Engineer: How does a binder hold a surface where small nonpolar patches lie among arginines and glutamates? The target is a DUF402 domain-containing protein from Pseudonocardiaceae, and we start from a 63-residue minibinder.

Target: MPNTSVGNISLKTSGETLKWAPGGEVLYSFWRLDDSLGTVHPARVVADDGDQLLCWVLDGTPIRITTSPDGRSPRQMPLSERFNGPRVPAKSTWRGTSTLRLVFEHRWASVWWFFEPDGTFRNWYVNLEVPWGRDATGVRRVDGVLDVEVFPDGCWSWKDENEVPDALAAGRFDERHLSRLQAEGERMIALAEAGRFPFDGTYCDARPDPEWALPSLPEGLLLA

Starting binder: MNIEDKRKEFREAMKAGGDAFYDVFLEVYDLVMDNDDIDDEERDLFINLLIEMFREFRKARRR

Analyst: It has to cover those patches while accommodating both kinds of charge. Binder helices 2 and 3 lie against a mostly helical site, where target A183, A190 and L191 offer packing amid R176, R180, E186, R187, E193 and R196. All structures and binding changes here are computed predictions, not measurements.

Engineer: Each round mutates the incumbent, the best design so far. What does I47->Y, in helix 3, do to the interaction?

Analyst: It is predicted to loosen it greatly. I47 only grazes target A183. Tyrosine packs against A183 and R180, but binder D44 loses its salt bridge to R180, and binder F25 leaves target R187. The ring may displace its neighbors.

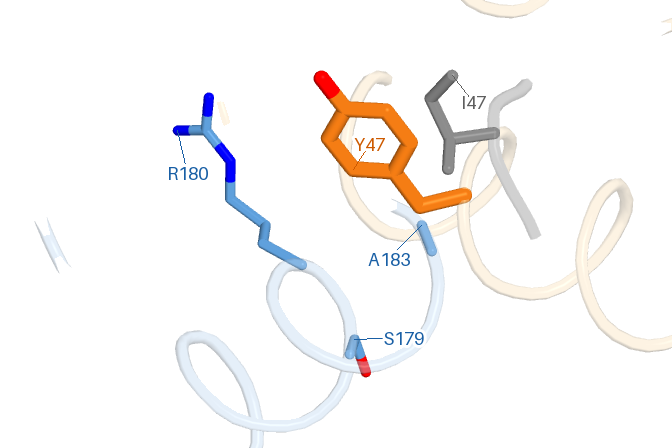
I47->Y near target S179, R180 and A183, with the old side chain gray, the new one orange and target residues blue. Throughout, dashed lines are the polar contacts of just the one model drawn; only those that persist from model to model count as bonds in the text.

Engineer: Is binding diminished by R55->E, also in helix 3?

Analyst: Yes, predicted binding is diminished. R55 forms a salt bridge with target E186. Glutamate puts a negative charge beside that carboxylate, probably turning attraction into repulsion.

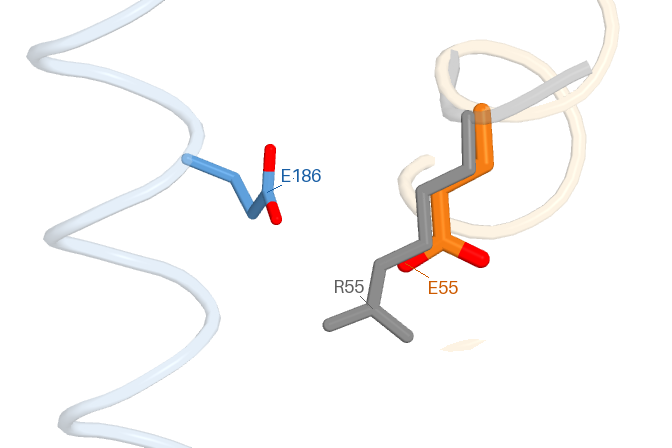
R55->E beside target E186.

Engineer: Does D44->E, in the same helix, outperform the incumbent?

Analyst: No, they perform alike in the prediction. D44 pairs with target R176 and R180. The longer glutamate keeps R176 and trades R180 for a hydrogen bond to S179, apparently an even exchange. D44 stays.

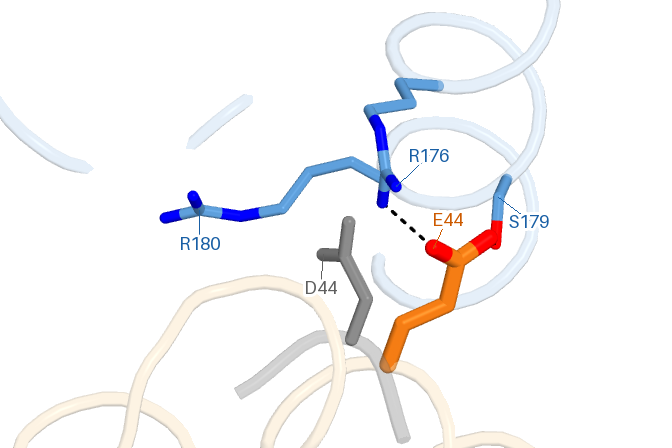
D44->E with target R176, S179 and R180.

Engineer: Is L26->F, in helix 2, better, worse or the same?

Analyst: Better, as modelled. Leucine packs against target L191 and R196, and phenylalanine adds R187 and A190. The broader ring probably covers more of this nonpolar patch, including the arginines' hydrocarbon stems. F26 joins the incumbent.

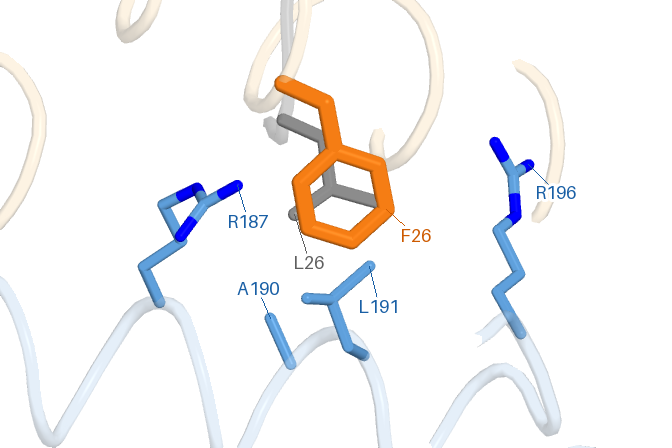
L26->F among target R187, A190, L191 and R196.

Engineer: Can D23->Y with F26->Y, both in helix 2, be regarded as beneficial?

Analyst: No, the pair is predicted to be highly detrimental. D23 has a salt bridge to target R196 and F26 covers the nonpolar patch, but the variant cannot be placed reliably. Burying a hydroxyl at 26 might be costly, though neither mutation can be singled out.

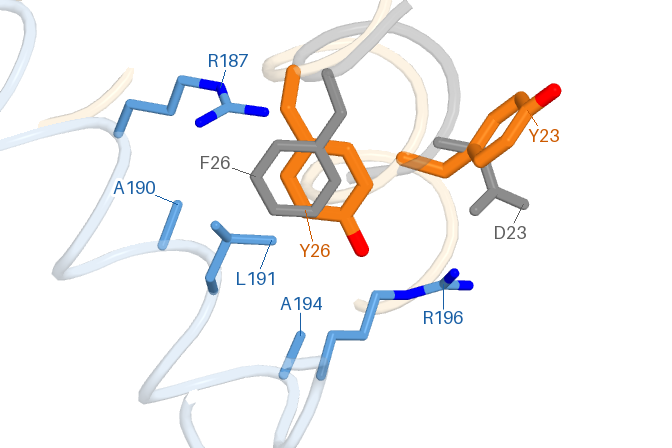
F26->Y and D23->Y with target R187, A190, L191, A194 and R196.

Engineer: What does M33->D, further along helix 2, do?

Analyst: It loosens the modelled interaction sharply. Methionine lightly brushes target R107, W108 and R180. Aspartate gains a salt bridge to R180, but binder D34 loses its own to R107, and binder F25 and Y29 lose some packing. The new pair apparently cannot offset that.

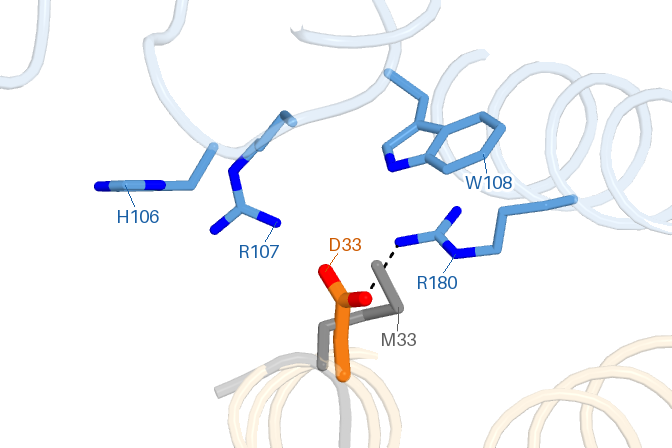
M33->D near target H106, R107, W108 and R180.

Engineer: With F26 in place, does I47->Y diminish binding?

Analyst: Yes, predicted binding falls steeply. Tyrosine again turns a glancing contact with target A183 into packing on A183 and R180. Meanwhile binder F25, Y29 and D34 each lose a contact, suggesting that the bulk disturbs helix 2.

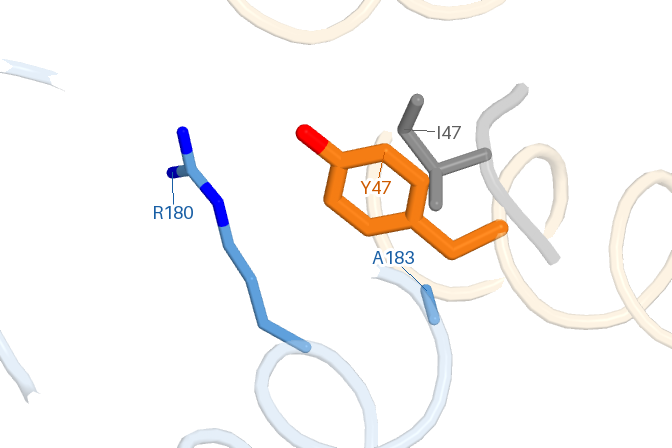
I47->Y beside target R180 and A183.

Engineer: Does E41->L with R61->E, both in helix 3, outperform the incumbent?

Analyst: No, it is predicted to underperform badly. Position 41 only skims target R176 with either side chain, and 61 has no stable target contact before or after. The contacts leave this drop unexplained.

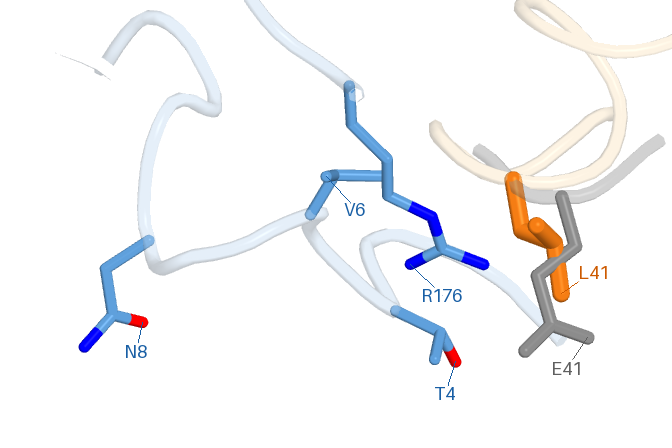
E41->L near target T4, V6, N8 and R176.

Engineer: Is N48->D, in helix 3, better, worse or the same?

Analyst: Much worse, by prediction. N48 hydrogen-bonds to target S179, whereas the variant has no dependable binding arrangement. Aspartate is similar in size, so the added charge or the lost amide donor may be responsible.

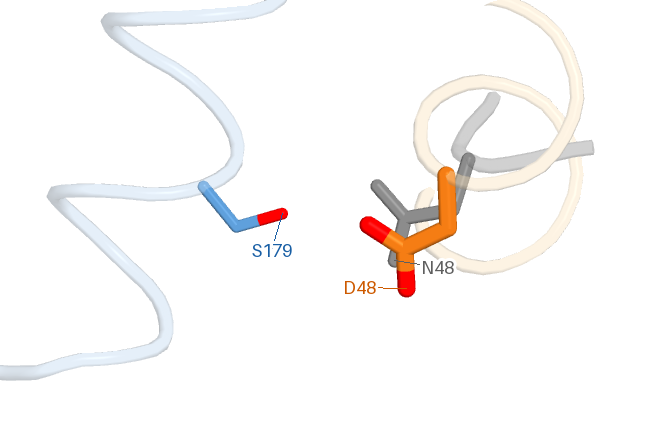
N48->D near target S179, with the variant overlaid on the earlier design's pose.

Engineer: Is I38->L, in a loop, beneficial together with D44->S?

Analyst: No, the computed effect is strongly detrimental. Neither residue at 38 holds a target contact. Serine gives up D44's salt bridges to target R176 and R180 and scarcely reaches S179. Lost charge pairing is a plausible cause, but this round does not isolate it.

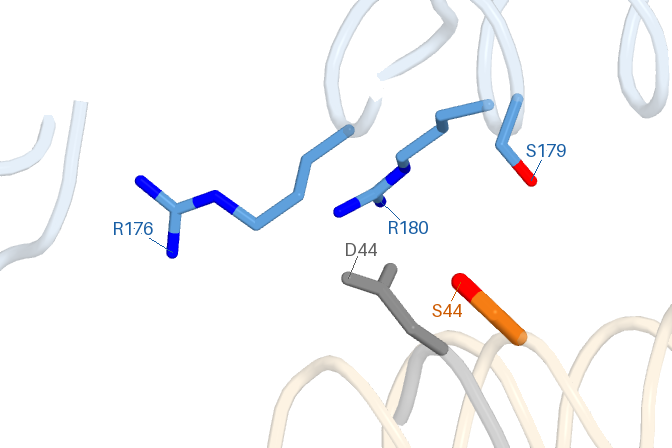
D44->S with target R176, S179 and R180.

Engineer: What do D23->G and R58->K, in helices 2 and 3, do together?

Analyst: Nothing notable; the predicted interaction holds. Glycine drops the salt bridge to target R196. Lysine keeps R58's bridge to target E193 but loses the one to E186. Those lost pairs may be dispensable, or offset by binder F26 reaching target A194. The incumbent stays.

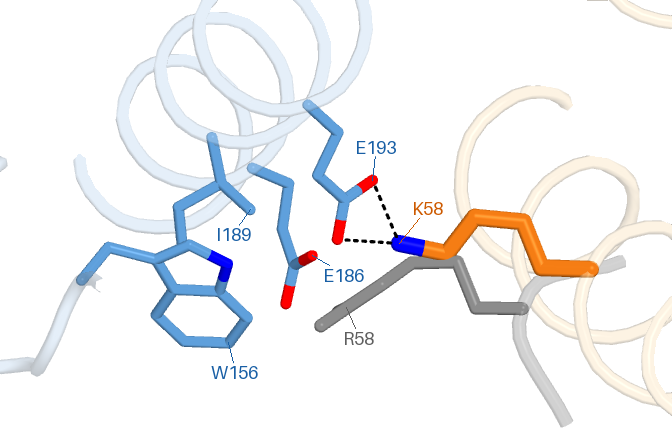
R58->K near target W156, E186, I189 and E193.

Engineer: Is binding diminished by F54->W with R62->E, both in helix 3?

Analyst: No, it is predicted to be enhanced. F54 rests on target A190, while the larger tryptophan spans E186, I189 and A190, although binder F25 loses packing. Position 62 has no persistent target contact either way. Wider coverage is a likely reason, but the credit cannot be divided. Both mutations carry forward.

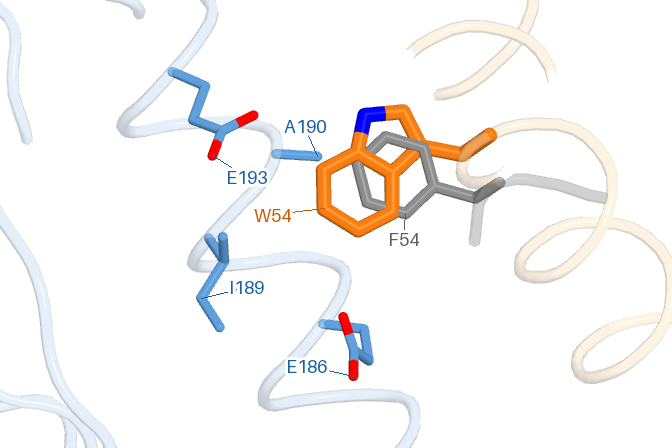
F54->W with target E186, I189, A190 and E193.

Engineer: Does I47->Y outperform this new incumbent?

Analyst: No, it underperforms in the prediction. Tyrosine packs on target A183, which isoleucine hardly reaches, but binder D40 and D44 lose salt bridges to target R180, and D34 loses R107. Again the ring seems to gain local contact at its neighbors' expense.

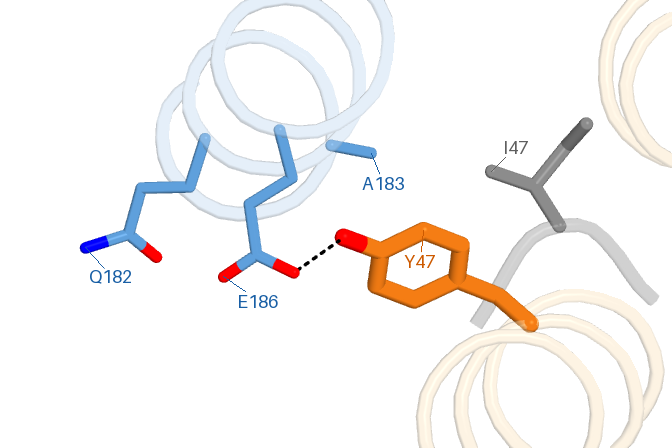
I47->Y near target Q182, A183 and E186.

Engineer: Is D44->V better, worse or the same?

Analyst: Far worse, as computed. Aspartate bridges target R176 and R180, while valine keeps no lasting target contact. Given the glutamate and serine variants, this position appears to need a negative charge.

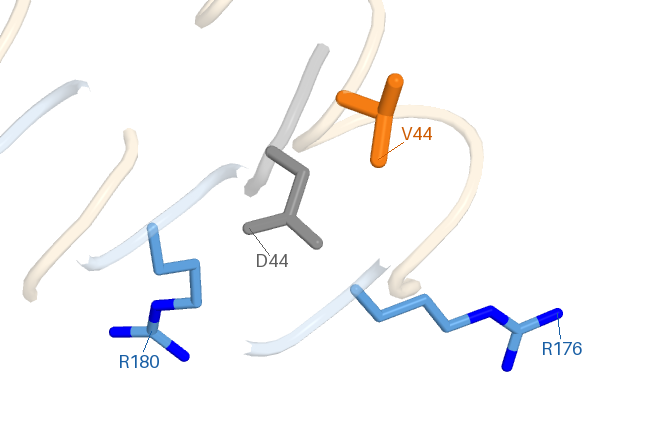
D44->V beside target R176 and R180.

Engineer: Can its neighbor R43->E be regarded as beneficial?

Analyst: Yes, it is predicted to be beneficial. R43 holds a positive charge close to target R180. Glutamate packs against that arginine and forms a salt bridge, although binder D40 loses its own bridge there. Replacing repulsion with attraction probably explains the gain. E43 enters the incumbent.

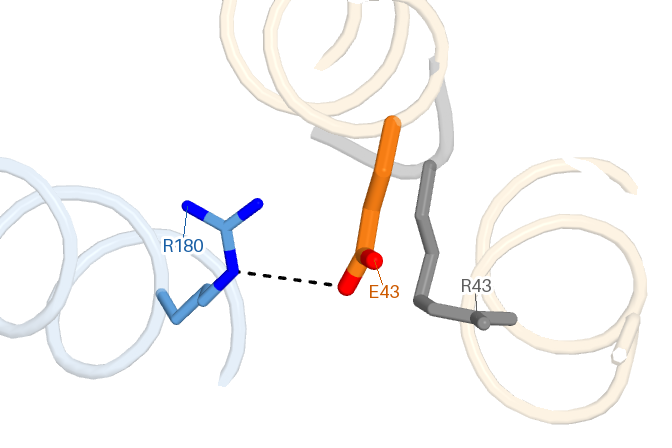
R43->E beside target R180.

Engineer: What does M33->D do in this background?

Analyst: The predicted interaction loosens greatly. Methionine now packs on target W108. Aspartate exchanges that for salt bridges to target R107 and R180, while binder D34 loses its bridge to R107 and E43 its packing on R180. The extra acid may compete for arginines that already have partners.

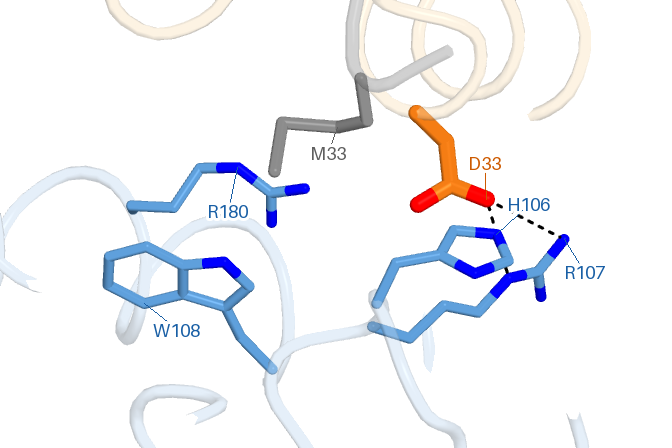
M33->D among target H106, R107, W108 and R180.

Engineer: Does Y22->M, in helix 2, diminish binding?

Analyst: Yes, severely, according to the prediction. Y22 packs against target A190, E193 and A194 and hydrogen-bonds to E193. With methionine, the binder's placement becomes uncertain. The ring, the hydroxyl or both may help anchor it.

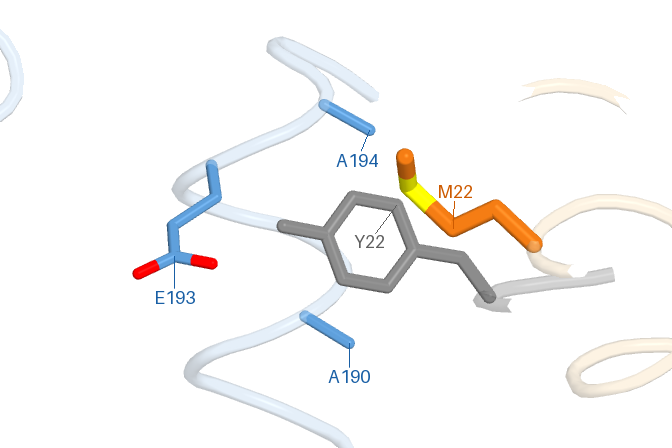
Y22->M near target A190, E193 and A194.

Engineer: Does D23->N outperform the incumbent?

Analyst: No, their predicted binding is alike. The salt bridge to target R196 becomes a hydrogen bond. As the glycine variant also suggests, a charge here seems optional. D23 stays.

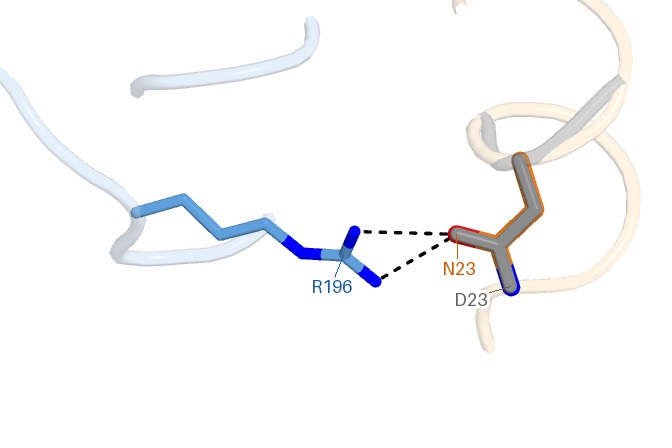
D23->N beside target R196.

Engineer: Which design comes out best, and what does this target want?

Analyst: The best carries L26->F, F54->W, R62->E and R43->E. Its predicted binding is far better than the starting design's, and its interface is modelled with confidence.

Final binder: MNIEDKRKEFREAMKAGGDAFYDVFFEVYDLVMDNDDIDDEEEDLFINLLIEMWREFRKARER

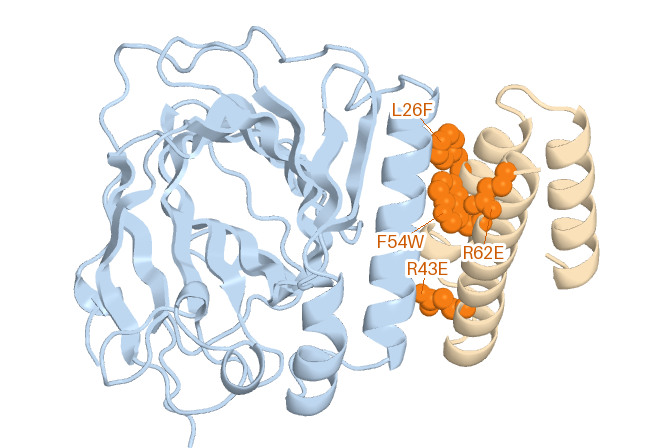
The whole final complex, with the target pale blue, the binder pale orange and side chains that differ from the start as orange spheres.

Analyst: The predictions favor aromatic side chains around target A190: binder Y22, which also hydrogen-bonds to E193, F26 reaching L191, and probably W54 reaching I189, though it only appears alongside E62. Binder Y29 packs on target A183 and R187 and hydrogen-bonds to E184, but is never varied.

They also favor matched charges, with acids at binder 43 and 44 facing target R180 and R176, and arginine over glutamate at 55. Position 23 tolerates a neutral residue, and lysine appears acceptable at 58.

They disfavor tyrosine at binder 47, aspartate at 33 or 48, methionine at 22 and loss of the acid at 44. Even on this arginine-rich surface, a new salt bridge or a larger ring can cost more in neighboring contacts than it adds.